Biochemist: The target is a GCN5 family acetyltransferase from Streptomyces: MALRDETLTRTRQASPDDLWPVNELHERCSARSRLLRYQRAKDRLTEREWRLLSDPARGWTFLTHPKDASDHIIGITHLMRLPDEPGAVELAMLVEDAWQSKGLGTALTLRAVALAQATGQHTLMASVLAVNHRALALVRRVCPSCTVAEGGERTFRMRL

The starting nanobody, numbered sequentially, is: QVQLVESGGGVVQTGDSLMLSCTVSGHISSINGVGWFRQTPRKQREFVAAIDSSDGSTIYGNSVKGRFTVSRDNAKNMVYLRMNSLKPEDTAVYFCAVKVNLFTNPGSEEGYGYWGQGTQVTVSS

In silico complex, binder last:
Amino acid sequence: MALRDETLTRTRQASPDDLWPVNELHERCSARSRLLRYQRAKDRLTEREWRLLSDPARGWTFLTHPKDASDHIIGITHLMRLPDEPGAVELAMLVEDAWQSKGLGTALTLRAVALAQATGQHTLMASVLAVNHRALALVRRVCPSCTVAEGGERTFRMRL
Amino acid sequence: QVQLVESGGGVVQTGDSLMLSCTVSGHISSINGVGWFRQTPRKQREFVAAIDSSDGSTIYGNSVKGRFTVSRDNAKNMVYLRMNSLKPEDTAVYFCAVKVNLFTNPGSEEGYGYWGQGTQVTVSS
């Protein structure tokens, strides 16, 4: 995948063995980027958290890295099943600060939408803090007709 | 099917302590955490406390911070809310719910499902 600055990236499915490079990503992220992703303070993932997030029965987790640095994770994309709503999936992403604003978030979102469609999901949702203006703008570009719940946290639902 | 049942509610006096229990049963392999909420007849449902299943972290509403404690017994699939120094303002129906959205704020009711039926707590003057 080519970014706006022509840097090439690759995306692969995560495994339980990826906890170390995933936590190196968290360490490189600003506290604000982690807060916007987790909607609370969070410094790193535990082994238990990562096993749940990388479990194929729960959904899909993908890791993104520069083409020539496969152990340097710069982004995580989650597309996770909602247990109380079969056929609905929840999207979340964390991108390292130095790699933001290069078109990566939009590209990963579009790939996640395509995956949800290809796997027969009927709804994709995301929740974004109201202060996360970059993510709000991204969601509006990808889904201008999305249903939005109001509040300090904005929940978007896309019919697929 | 996931079921949540609250217990331990009752009538107590100002200053008393009370412990609520939330029993979680059914298809629980996808439980990401448990939250406690409360409701009075004239107000929106208020966040009380939550505990994350994966890292054990806890979050408290401002009105209960320092007085209430949430804890979990993983072996029994139970979550507890210990309420100390109770005040009349704590009078409400208390609900537990499972966090079904992984990526929403733990204090936001929008990310919870499988709500229990609630247990009444009444704190007398």

Structural biologist: Every structure and outcome here is a computed prediction, with no binding measured.

Biochemist: Does L102R, in the binder's CDR3, help or harm predicted binding?

Structural biologist: It helps, and becomes the current lead. The starting design has no reliable pose. Now R102 forms a salt bridge with the target's E49 and a backbone hydrogen bond to its E90. The new charge may anchor the loop, despite lying near the target's positive R40.

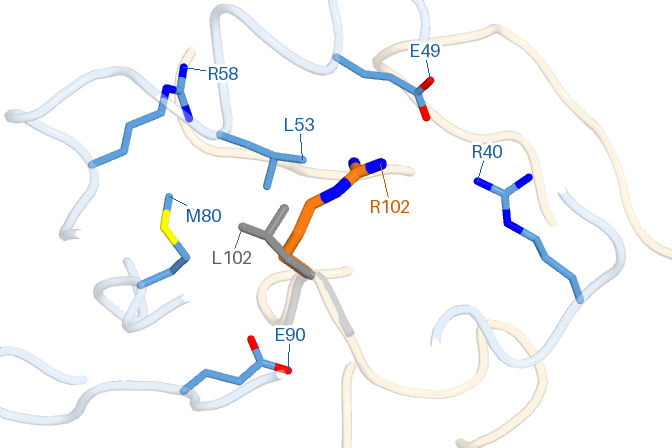
L102R near target R40, E49 and E90, with the old side chain gray, the new orange and target residues blue. These views use one predicted model apiece and draw its polar contacts as dashes; the text follows the consensus of the predictions, so the two can differ.

Biochemist: How does modelled binding shift, if at all, with N101D+R102S+S108G in CDR3?

Structural biologist: Sharply downward. In the current lead, N101 rests against target L82 and E90, R102 pairs with E49, and S108 hydrogen-bonds to E153. The variant has no dependable pose. Losing the salt bridge or placing an acid beside E90 could be responsible, but the swaps aren't separated.

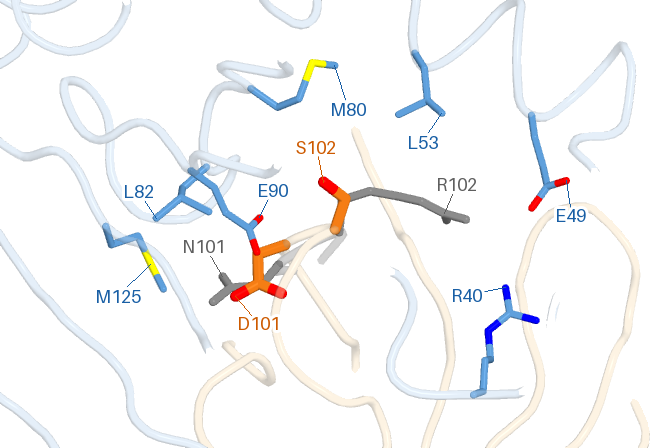
R102S+N101D laid onto the earlier pose, near target E49, L82 and E90.

Biochemist: Would N101K be expected to raise or lower binding?

Structural biologist: Raise it, so we carry it forward. Lysine keeps asparagine's contacts with target L82 and E90 and also reaches M125, while the binder's Y114 gains a hydrogen bond to the target's P83 backbone. A long, positive side chain plausibly suits this mix of greasy and acidic neighbours.

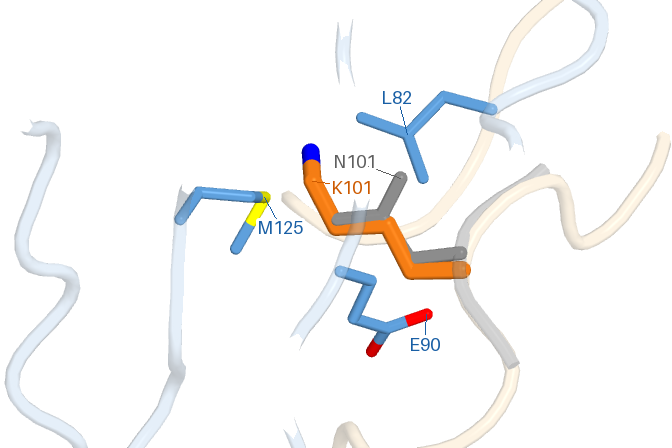
N101K beside target L82, E90 and M125.

Biochemist: Is the S29D variant, in CDR1, predicted to bind less or more avidly?

Structural biologist: About equally, so the current lead stays. Both residues hydrogen-bond to the target's R58 through the backbone, and the added acid forms no salt bridge.

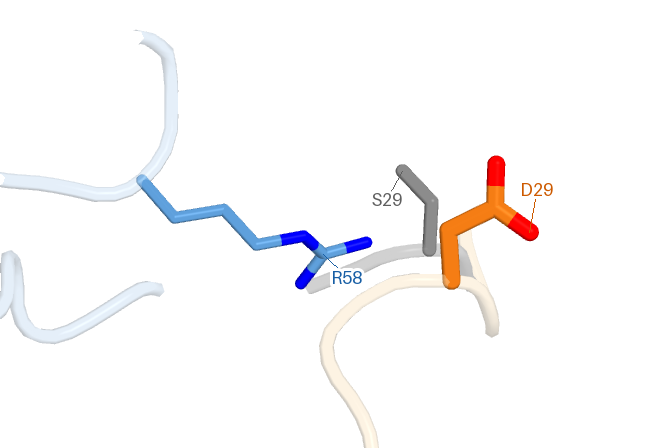
S29D beside target R58.

Biochemist: Is N105S+P106Y, in CDR3, predicted to strengthen or weaken binding?

Structural biologist: Strengthen it, and both swaps are kept. Serine retains asparagine's backbone hydrogen bond to target Q39, nestles against that residue and adds hydrogen bonds to E153. Tyrosine lies against target R40, as proline did. The binder's R102 loses its salt bridge, but its E110 escapes an unfavorable approach to E153. Neither swap can take sole credit.

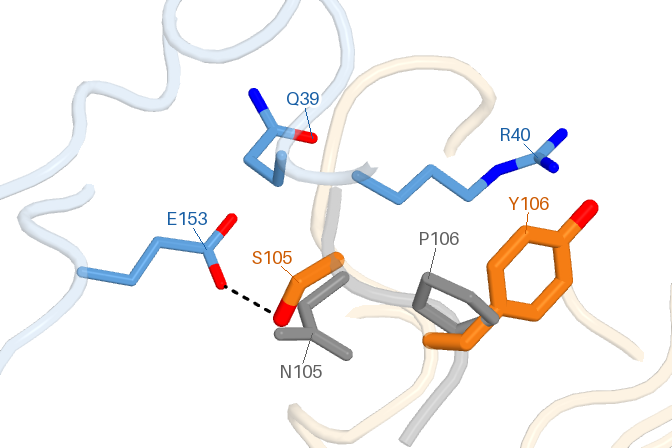
N105S+P106Y with target Q39, R40 and E153.

Biochemist: Does G113F, further along CDR3, help or harm in the model?

Structural biologist: It harms badly and is dropped. Glycine only grazes the target's D84, yet with phenylalanine no convincing pose remains. Perhaps the ring has no room, or the loop needs glycine's backbone freedom.

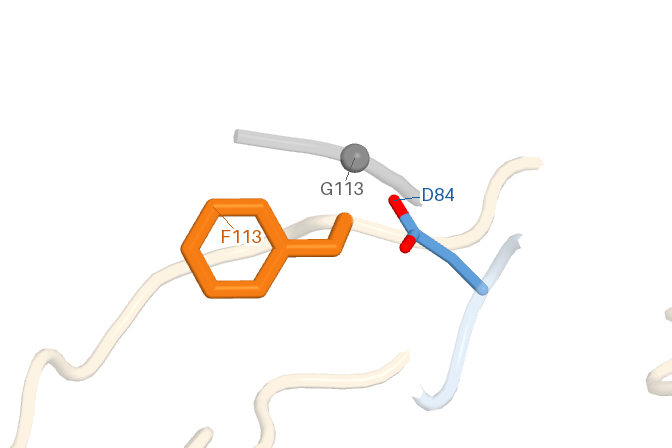
G113F near target D84.

Biochemist: How does predicted binding shift with S29W+S57I+Y114N, spanning all three CDRs?

Structural biologist: It hardly shifts, so nothing is kept. Position 29 loses its faint touch on target R58, and isoleucine at 57 trades a hydrogen bond to R40 for packing. Asparagine at 114 gives up tyrosine's contacts with target P83 and D84. The binder's S54 gains a backbone hydrogen bond to R48 and its R102 leaves R58, so gains may offset losses.

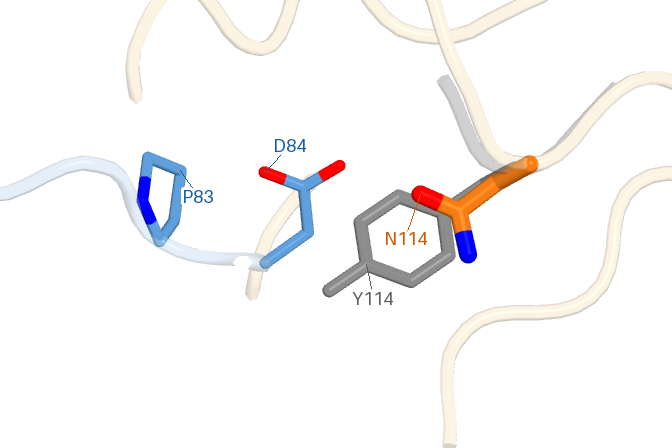
Y114N near target P83 and D84.

Biochemist: Would S57Y alone, in CDR2, be expected to raise or lower binding?

Structural biologist: Neither, and the current lead stands. Serine's hydrogen bond to target R40 gives way to ring packing, while the binder's S105 loses its backbone bond to Q39. It looks like an even exchange.

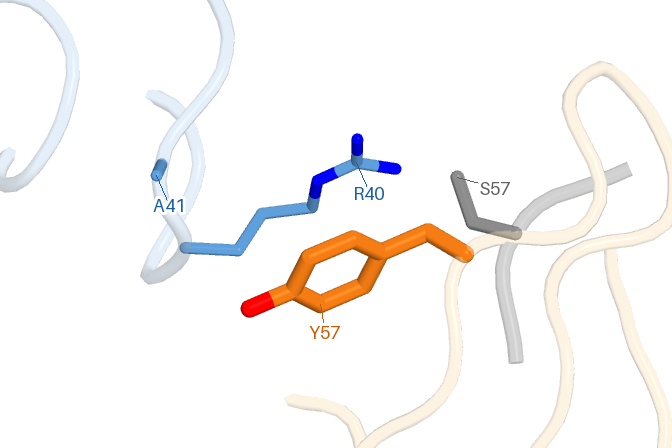
S57Y beside target R40 and A41.

Biochemist: Does the CDR3 variant T104V bind less or more avidly in the prediction?

Structural biologist: Much the same, so it isn't adopted here. Threonine brushes target Q39, E90, S127 and E153. The similarly shaped valine does likewise and skims M125, while the binder's F103 loses a backbone bond to Q39. The hydroxyl seems dispensable.

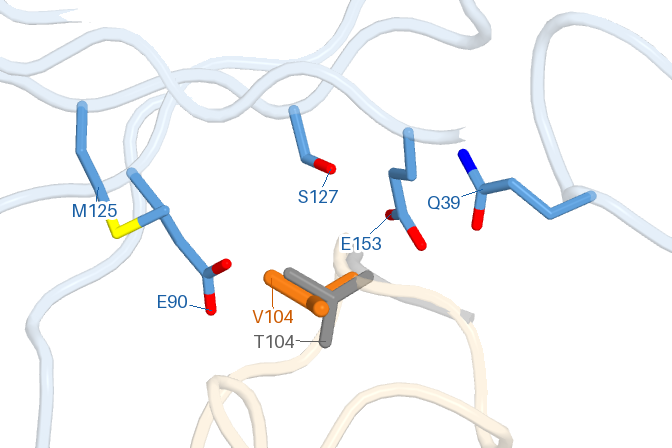
T104V among target Q39, E90, M125, S127 and E153.

Biochemist: Is S53A+S105T+S108G, across CDR2 and CDR3, predicted to strengthen or weaken binding?

Structural biologist: Weaken it, so the serines stay. Alanine at 53 preserves the backbone bond to target R48, and glycine at 108 loses only a glancing contact with E153. Threonine at 105 still bonds to E153, but both it and the binder's F103 lose backbone bonds to Q39. Its extra methyl may displace the loop, though that swap isn't isolated.

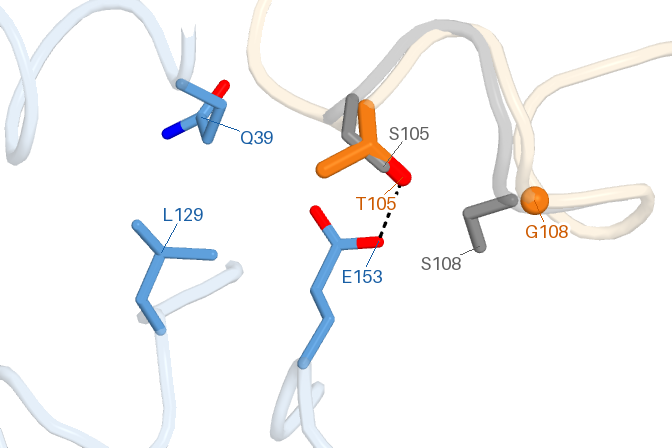
S105T+S108G near target Q39, L129 and E153.

Biochemist: Does Y106F help or harm predicted binding?

Structural biologist: Neither, really, and tyrosine stays. Either ring leans on target R40, suggesting the hydroxyl matters little here. The binder's D55 loses its salt bridge to R40 without evident cost.

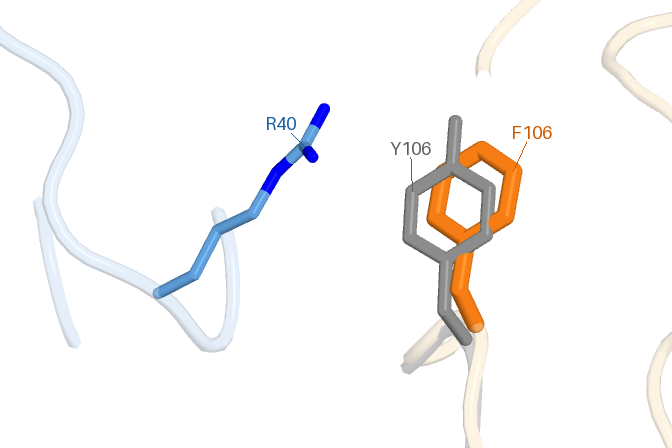
Y106F beside target R40.

Biochemist: How does computed binding shift with S29D+S57Y+R102F?

Structural biologist: Upward, making this the current lead. Arginine at 102 lay against target M80 and near the like-charged R58. Phenylalanine keeps the backbone bond to E90 but settles against Y38, E49 and L53. Position 29 moves from grazing R58 to a backbone bond with target R48, which the binder's I31 and S54 also engage. Y57 packs against R40 in place of serine's hydrogen bond, and the binder's Y106 now bonds to R40. Some CDR3 contacts with target Q39, M80 and D84 disappear.

S29D and S57Y were each neutral earlier, so I suspect the ring at 102 finding a largely hydrophobic patch, though the swaps may cooperate.

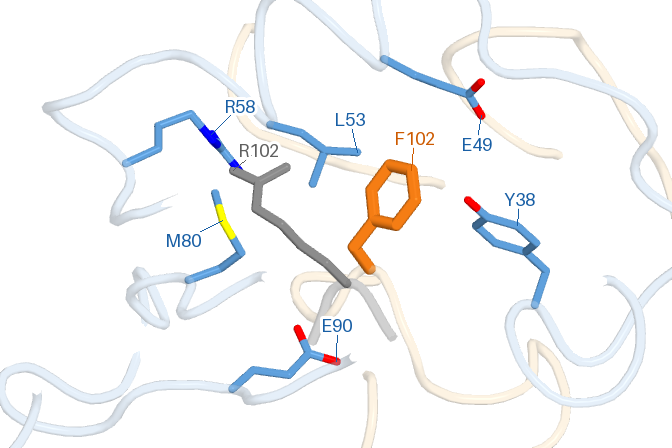
R102F among target Y38, E49, L53, R58, M80 and E90.

Biochemist: Would D29S+T104G be expected to raise or lower binding?

Structural biologist: Neither, so the current lead holds. Serine keeps the backbone bond to target R48, which needs no acid. Glycine reduces threonine's packing on target S127 to a light touch. The binder's S105 loosens from Q39 and E153, and its K101 trades L82 for a hydrogen bond to S127, while its V100 and F102 pick up D84 and L52. The rearrangements seem to balance.

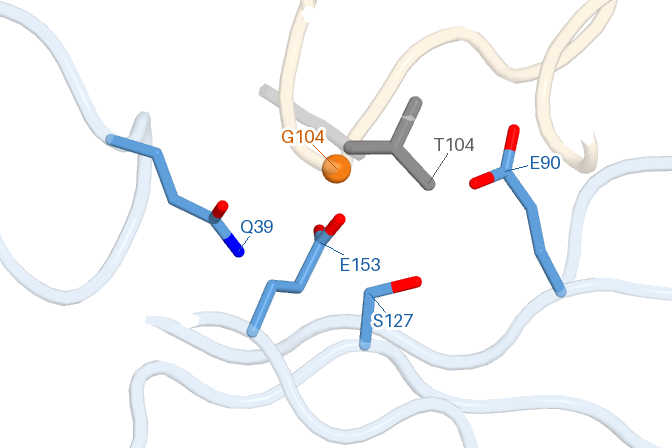
T104G near target Q39, E90, S127 and E153.

Biochemist: Is N32L+T104V, in CDR1 and CDR3, predicted to bind less or more avidly?

Structural biologist: More avidly, and both are carried forward. Leucine only skims target L52, as asparagine did, and valine sits against S127, as threonine did. The binder's D52 gains a salt bridge to target R40, while its Y106 lets go of that arginine. The swapped residues' own contacts don't explain the gain, and T104V alone was neutral in an earlier design.

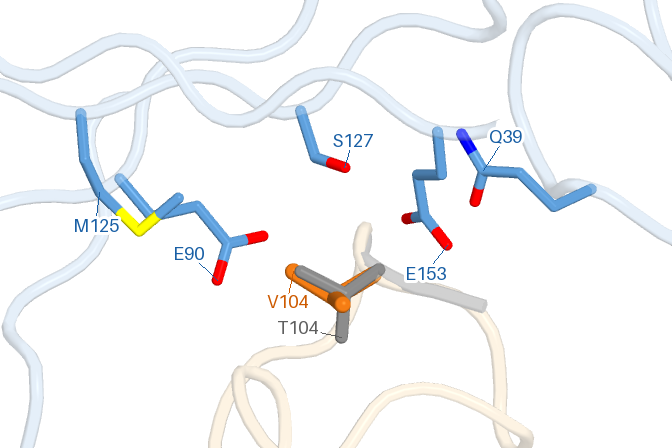
T104V near target M125, S127 and E153.

Biochemist: Is Y57S+F102L predicted to strengthen or weaken binding?

Structural biologist: Weaken it greatly, so both rings stay. Serine scarcely reaches target R40, where tyrosine packed. Leucine keeps the backbone bond to E90 but abandons Y38, L45, E49 and L53 for M80. The binder's D29, I31 and S54 all lose their bonds to target R48, despite new packing elsewhere. Since serine and tyrosine were interchangeable at 57 earlier, losing F102 is the likelier cause.

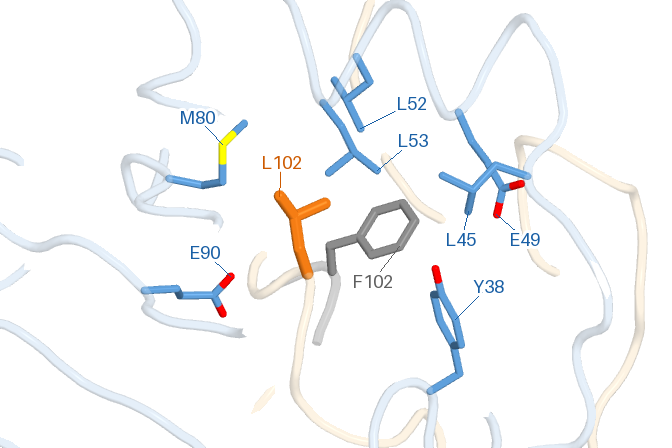
F102L among target Y38, L45, E49, L53, M80 and E90.

Biochemist: Which design is best overall?

Structural biologist: The one carrying S29D+N32L+S57Y+N101K+L102F+T104V+N105S+P106Y, with a confidently modelled interface and far better predicted binding than the start: QVQLVESGGGVVQTGDSLMLSCTVSGHIDSILGVGWFRQTPRKQREFVAAIDSSDGYTIYGNSVKGRFTVSRDNAKNMVYLRMNSLKPEDTAVYFCAVKVKFFVSYGSEEGYGYWGQGTQVTVSS

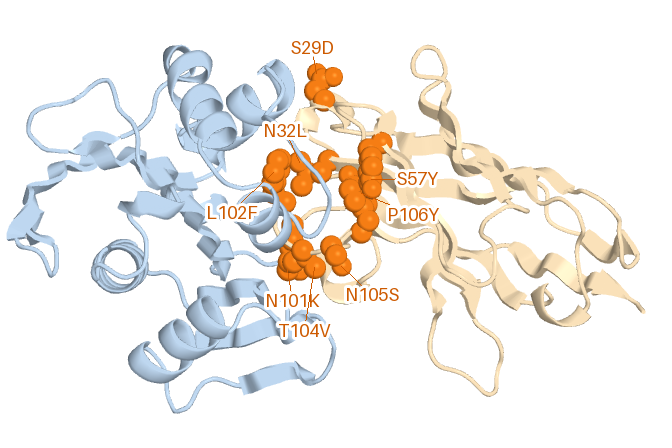
The final complex, target pale blue and binder pale orange, with side chains that differ from the start as orange spheres.

Biochemist: What does this target want from a binder?

Structural biologist: The predictions favor an aromatic core in CDR3. The binder's F102 covers target Y38, L45, E49 and L53, and its unvaried F103 sits among R37, Y38, L53, H78, E90 and A92, both making backbone bonds to E90. Flanking them, a long lysine at 101 suits target L82 and M125, and a small serine at 105 suits Q39 and E153.

Around that core, the binder's acidic D52, D55 and E110 pair with the target's basic R40, K42 and R157, though their necessity is untested. CDR1 holds target R48 through backbone bonds, and binder positions 29, 57, 104 and 106 tolerate some variety.

The predictions argue against bulk at binder position 113. Less certainly, because they came with other swaps, they disfavor an acid at 101, leucine or serine at 102, and threonine at 105.